Side-chain replacements in a minibinder against a CheY-subfamily response regulator

The target was a two-component response regulator of the CheY subfamily, from Bacteria division CPR2.

Target sequence: MKKVLIVEDNELLRTALGKGLLGLGFDVEAATNGQEGLEAAKKAGGDLSIILCDVMMPVMDGFQMLREIKQDPVLRRIPFVFLTAIGDLDRMEKGRELGVADFLIKDNVDLDKLTEVINKYA

Starting binder sequence: DKYEKMLKKLLTKEERDELLEVMKNFDDSQPVSNLLTYLPFSIPYMVAQKDPEVAKALSREELNGMVDYLIEEYDKQNGGGKGRITKLKKAQ

The predicted pose of the binder on its target:
Amino acid sequence: MKKVLIVEDNELLRTALGKGLLGLGFDVEAATNGQEGLEAAKKAGGDLSIILCDVMMPVMDGFQMLREIKQDPVLRRIPFVFLTAIGDLDRMEKGRELGVADFLIKDNVDLDKLTEVINKYA
Amino acid sequence: DKYEKMLKKLLTKEERDELLEVMKNFDDSQPVSNLLTYLPFSIPYMVAQKDPEVAKALSREELNGMVDYLIEEYDKQNGGGKGRITKLKKAQ
Repeated sequence: MKKVLIVEDNELLRTALGKGLLGLGFDVEAATNGQEGLEAAKKAGGDLSIILCDVMMPVMDGFQMLREIKQDPVLRRIPFVFLTAIGDLDRMEKGRELGVADFLIKDNVDLDKLTEVINKYA
Repeated sequence: DKYEKMLKKLLTKEERDELLEVMKNFDDSQPVSNLLTYLPFSIPYMVAQKDPEVAKALSREELNGMVDYLIEEYDKQNGGGKGRITKLKKAQ
């Protein structure tokens, strides 16, 4: 069973993604900001198949979390995918430079796109 | 209505009421896409708790139709045909 870490500060979207992935048969862990996400990733270690992380969050944003993940020799192997708003598409180049695997546009994500990305990288 | 019957067959009254309550409590200052993701993601989750194979078989068309019905029902109860959620969808 593949385990997905969701890092998203909006409660409704975080819950939606969690329910969607659980309904598709994935194991799910959720965090509300980059700091919680990093702590969850460190605890799970190699058991994570993929991280889905929002770009803009309070406390620790997605770029800060990505940098921390990439500095960890165990965690840097986990595919890291950004959830990005359509208005933030200019951030894609920075994400690629930091080693993000892919992007999902959260404004129009559906279950098919979610399944496709997870199967591609995890 | 085909989608009304489908929702009543697939979901309990409590589950249907939960979806209506989410629309009632939705904060309009956030993107409506968060709600439009929540509704079709939650239905298969709720169905899967009872029958995973039925949940896997739900098509995008069926999910979209059920979500549209729920939004129309909510708007009818709370806005008389030009309700809050329909307006948010069209504005975005």

All structures and binding outcomes here were computed rather than measured.

1. Design E18T+L35D was annotated as strongly affinity-lowering in the prediction. In the parent, at this point the starting binder, Glu18 formed a salt bridge with target Lys19 and Leu35 packed against target Leu12. The variant could not be placed reliably on the target. Threonine lacks the charge for a salt bridge and aspartate is a poor partner for leucine, so either replacement could have been responsible.

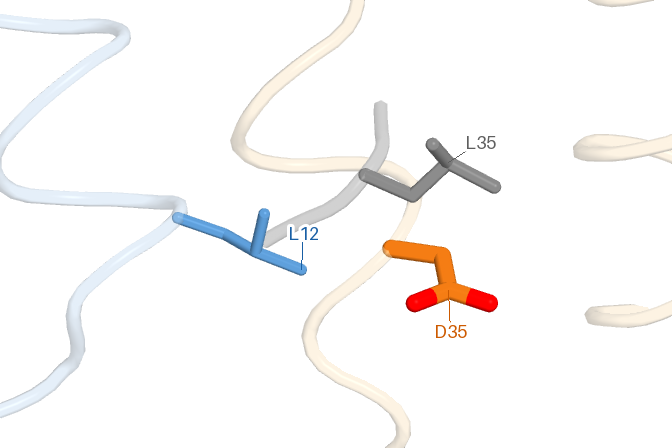
L35D near target Leu12, with the old side chain in gray, the new one in orange and the target's residue in blue. Here and below, any dashes link polar atoms that lie close in one sampled model; the text goes by what most predictions agree on, which may be fewer bonds.

2. Grafting L35F onto the parent greatly loosened its predicted grip on the target. The contact between binder Leu35 and target Leu12 gave way to an uncertain binding arrangement. Phenylalanine is also hydrophobic, so the result suggested that size and shape mattered at this helical position, where a rigid ring may fit less well than a branched chain.

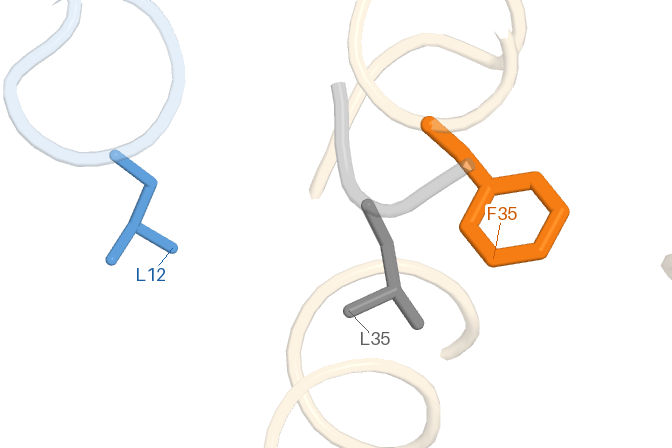
L35F beside target Leu12.

3. The binder with L35N+Y45T was expected to bind far less avidly than the parent. Besides the Leu35 contact, the parent had binder Tyr45 lying against target Lys19 and Leu22. No dependable model of the new complex emerged. Asparagine is polar and threonine is much shorter than tyrosine, so both could have cost nonpolar contact, but their effects could not be separated.

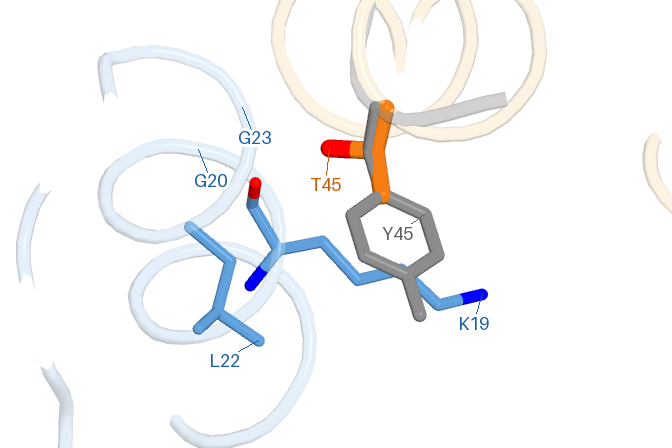
Y45T laid onto the parent's pose, with target Lys19, Gly20, Leu22 and Gly23.

4. Design F26W was predicted to be strongly affinity-lowering. In the parent, Phe26 reached from a binder loop to target Leu12, whereas the tryptophan variant had no well-defined position on the target. Its larger double ring may have been too bulky for the space around that leucine.

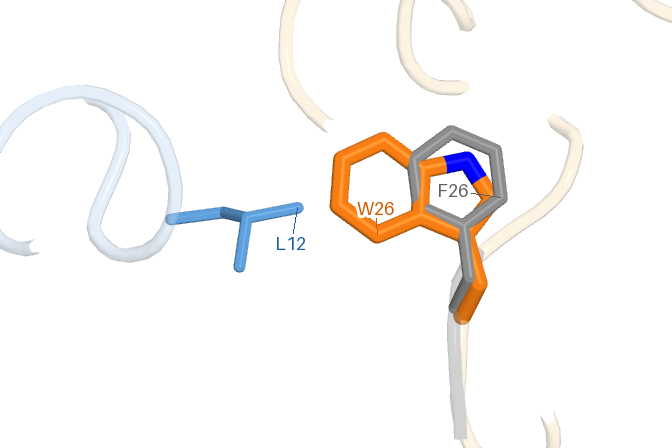
F26W overlaid on the parent's pose, next to target Leu12.

5. Introducing F41R sharply loosened the parent's modelled grip. Phe41, on the binder's third helix, had nestled among target Ala16, Leu17, Gly20, Asp110, Leu111 and Leu114. With arginine, the bound arrangement was uncertain. That pocket was largely nonpolar, and burying a charge in it was probably costly even with Asp110 nearby.

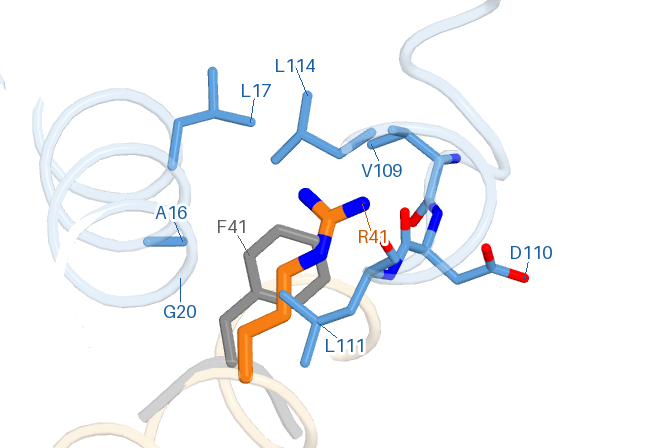
F41R placed on the parent's pose, among target Ala16, Leu17, Gly20, Val109, Asp110, Leu111 and Leu114.

6. The binder with L35E was expected to bind far less avidly than the parent. Once again, replacing the leucine that met target Leu12 left no trustworthy model of the complex. Acidic, neutral polar and aromatic residues had now all appeared at position 35 in poorly performing designs. Leucine may have supported the binder's own packing as well as the interface.

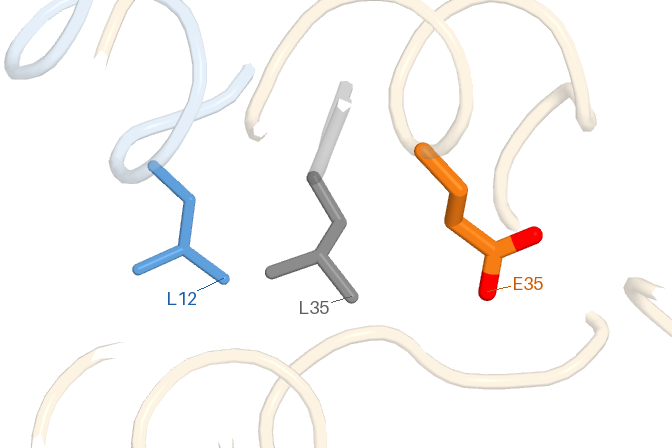
L35E beside target Leu12.

7. Design N34Y+P40A was annotated as affinity-enhancing in the prediction and became the new parent. Binder Asn34 had made a hydrogen bond to target Asn10, while Tyr34 spread against target Asn10, Leu12, Leu13 and Lys106. Binder Tyr38 also gained packing on target Lys19, and binder Thr37 lost its contact with target Leu13. Position 40 only grazed target Leu111, whether as proline or alanine.

The ring's broader coverage was a plausible source of the gain, but removing a proline may also have steadied the third helix. Neither replacement was tested alone, and both were carried forward.

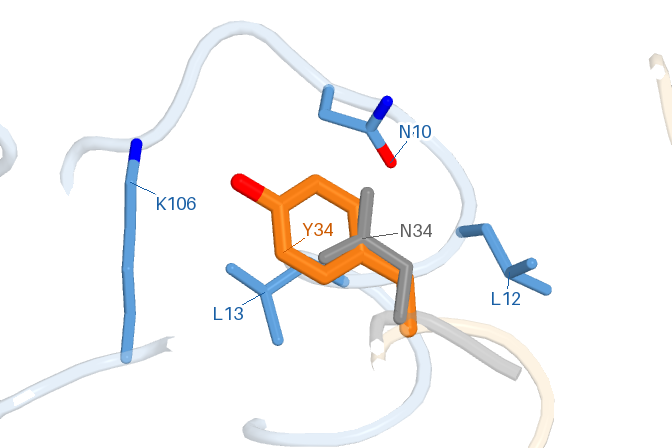
N34Y with target Asn10, Leu12, Leu13 and Lys106.

8. Grafting A40K onto the new parent left its predicted grip essentially unchanged. Like the alanine before it, binder Lys40 made only glancing contact with target Leu111. The position apparently lay far enough toward the edge of the interface to tolerate a long, charged side chain without benefiting from it. Ala40 was retained.

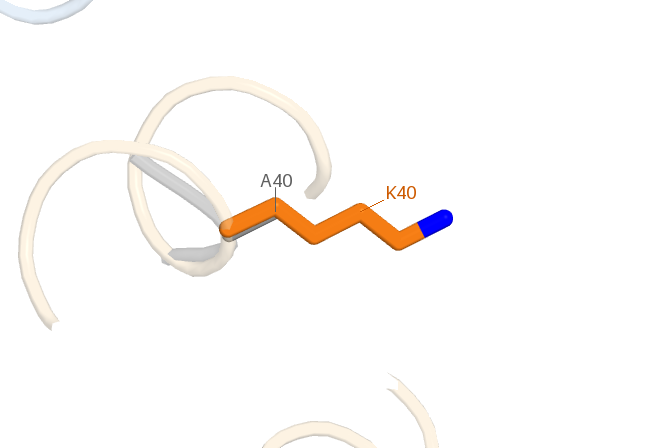
A40K, with no target residue close enough to be drawn.

9. The binder with Y38H+F41S was expected to bind far less avidly than the parent. His38 kept the tyrosine's packing on target Leu12, Thr15 and Ala16 but lost both packing and hydrogen bonding to Lys19. Ser41 touched target Ala16 and Lys19 and hydrogen-bonded to the Ala16 backbone, leaving the rest of the phenylalanine pocket behind. Binder Glu18 lost its salt bridge, while binder Arg60 gained packing on target Asp112.

The new contacts seemed poor compensation for an emptied hydrophobic pocket, although the loss could not be assigned to one replacement.

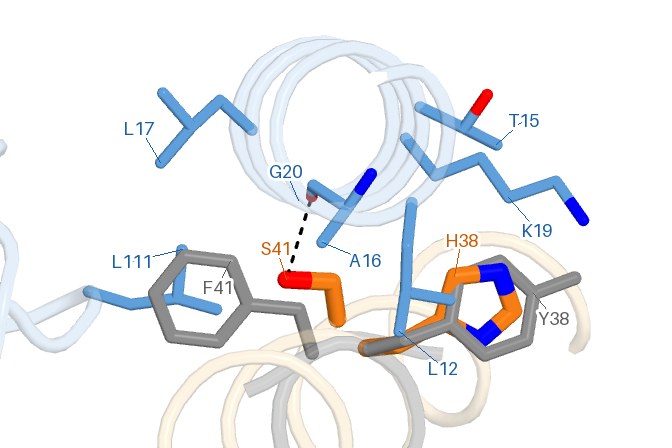
F41S and Y38H with target Leu12, Thr15, Ala16, Leu17, Lys19, Gly20 and Leu111.

10. Design Q30G+F41Y was predicted to be affinity-lowering. In the binder's loop, Gln30 had hydrogen-bonded to target Asn10, whereas glycine made no lasting contact. Tyr41 preserved the phenylalanine's packing, also reached target Val109, and hydrogen-bonded to the backbones of Val109 and Asp110. These added bonds did not make the pair favorable. The missing Asn10 bond, a more flexible loop or the cost of burying a hydroxyl could each have contributed.

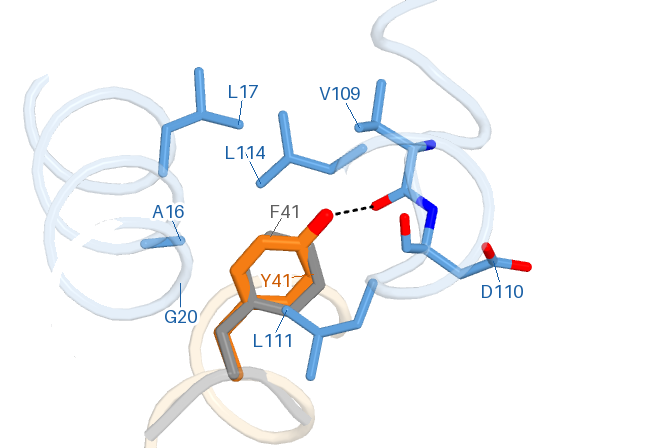
F41Y among target Ala16, Leu17, Gly20, Val109, Asp110, Leu111 and Leu114.

11. Introducing Y38A+P44I loosened the parent's modelled grip. Ala38 kept only the contact with target Leu12, giving up Thr15, Ala16 and Lys19, and the salt bridge from binder Glu18 disappeared. Meanwhile, Ile44 extended the proline's contact with target Leu111 to Gly23 and Leu24. Binder Ala48 and Lys56 also met target Gly23 and Leu24, respectively. Losing the Tyr38 ring may have outweighed this new packing, but the replacements were not tested separately.

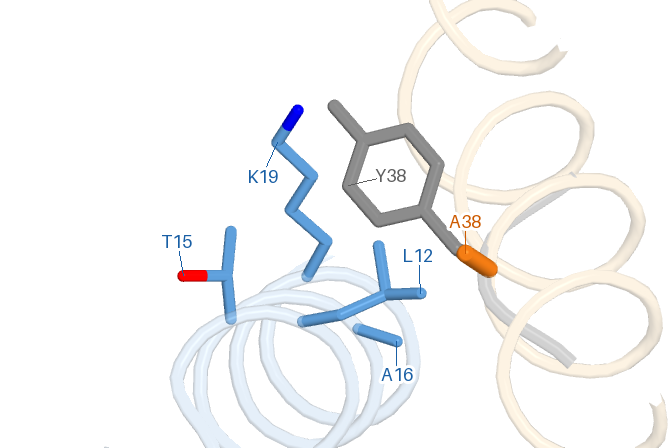
Y38A with target Leu12, Thr15, Ala16 and Lys19.

12. The binder with L35F+A40Q was expected to bind less avidly than the parent. In this parent, Leu35 only brushed target Leu12, and Phe35 did the same. Gln40 lightly touched target Asp110 as well as the Leu111 that alanine had grazed. These small changes did not explain the decline. Phenylalanine was the likelier cause, since L35F alone had fared badly in the starting binder and position 40 had tolerated lysine.

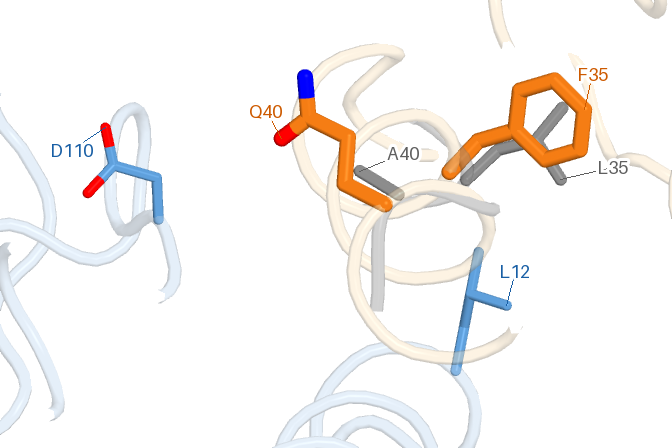
A40Q and L35F with target Leu12 and Asp110.

13. Design F26Y was annotated as roughly affinity-preserving in the prediction. Tyr26 made lighter contact with target Leu12 than phenylalanine had, while binder Gln30 began to pack against that leucine, perhaps making up the difference. Together with the tryptophan result in the starting binder, this suggested that the loop position accepted a single ring more readily than a double one. Phe26 was retained.

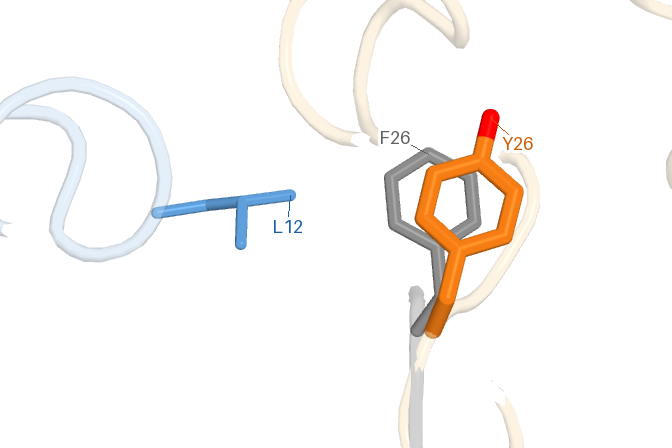
F26Y next to target Leu12.

14. Grafting P44F onto the parent improved its predicted grip, and this design became the new parent. Binder Pro44 had packed only against target Leu111, whereas Phe44 also covered Gly23 and Leu24. Binder Ser42 gained a hydrogen bond to target Lys19 and binder Ala48 settled against Gly23, while the Glu18 salt bridge was lost.

Glycine has no side chain, so Gly23 probably left room for a ring to lie against the target helix beside the leucines. Replacing proline may also have helped the binder's helix. Isoleucine had reached the same patch in design 11, consistent with a benefit there having been masked by Y38A.

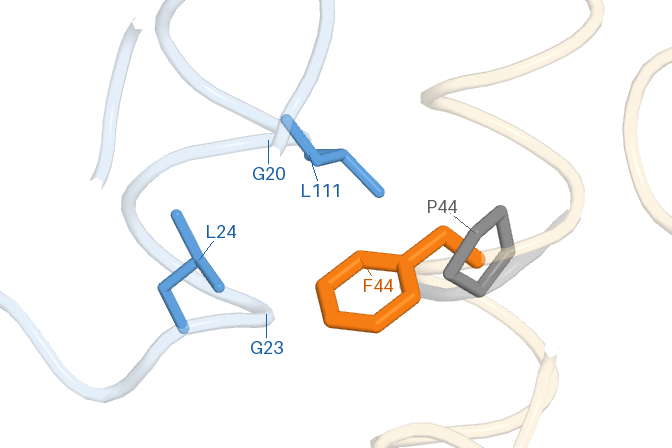
P44F with target Gly20, Gly23, Leu24 and Leu111.

15. The binder with Q30E was expected to bind about as avidly as the parent. Glu30 hydrogen-bonded to target Asn10, just as glutamine had. The two side chains have similar reach and both can accept a hydrogen bond, which probably explained why the added charge mattered little. Gln30 was retained.

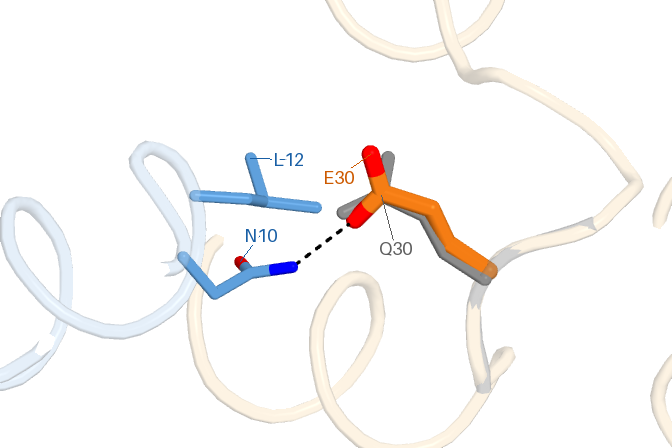
Q30E with target Asn10 and Leu12.

16. Design F41M was predicted to be roughly affinity-preserving. Met41 kept the phenylalanine's packing on target Ala16, Gly20, Asp110, Leu111 and Leu114 but no longer reached Leu17. Binder Tyr34 also lost a hydrogen bond that it made to target Lys106 in the parent. The pocket therefore appeared to need nonpolar bulk more than an aromatic ring as such. Phe41 was retained.

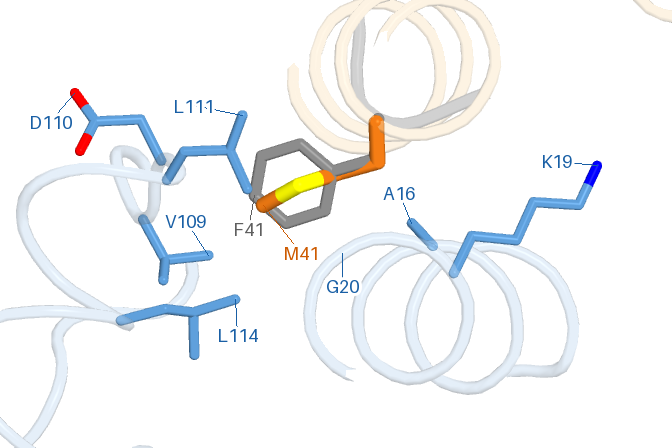
F41M among target Ala16, Lys19, Gly20, Val109, Asp110, Leu111 and Leu114.

The best binder overall was design 14, which carried N34Y+P40A+P44F. It was predicted to bind far better than the starting binder, and its interface was modelled with confidence.

Final binder sequence: DKYEKMLKKLLTKEERDELLEVMKNFDDSQPVSYLLTYLAFSIFYMVAQKDPEVAKALSREELNGMVDYLIEEYDKQNGGGKGRITKLKKAQ

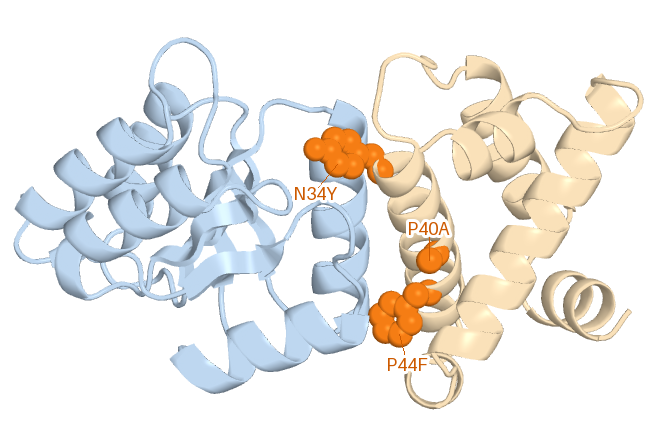
The final complex, with the target in pale blue, the binder in pale orange and the side chains that differ from the start as orange spheres.

Against this target, the predictions favored large, mostly nonpolar side chains along one face of the binder's third helix. Phenylalanine or methionine suited position 41, in the pocket bounded by target Ala16, Gly20, Leu111 and Leu114, and phenylalanine suited position 44, over Gly23, Leu24 and Leu111. The best design had tyrosines where nonpolar and polar target groups met: Tyr34 against Asn10, Leu13 and Lys106, Tyr38 along Leu12, Thr15, Ala16 and Lys19, and Tyr45 against Lys19 and Leu22.

Around this core, the predictions favored keeping Leu35, a single aromatic ring at binder position 26, and glutamine or glutamate at position 30 to hydrogen-bond with target Asn10. Position 40 accepted alanine or lysine. Binder Arg60 kept a salt bridge to target Asp110, though its value was never tested, while the Glu18 salt bridge appeared dispensable.

The clearest changes to avoid were arginine at binder position 41, tryptophan at 26, and glutamate or phenylalanine at 35. Shrinking Tyr38, Phe41 or Tyr45 to a small residue also looked unfavorable, although that evidence came only from paired replacements. Overall, the predictions favored well-fitted coverage of the target's nonpolar surface, and added hydrogen bonds did not by themselves signal a better design.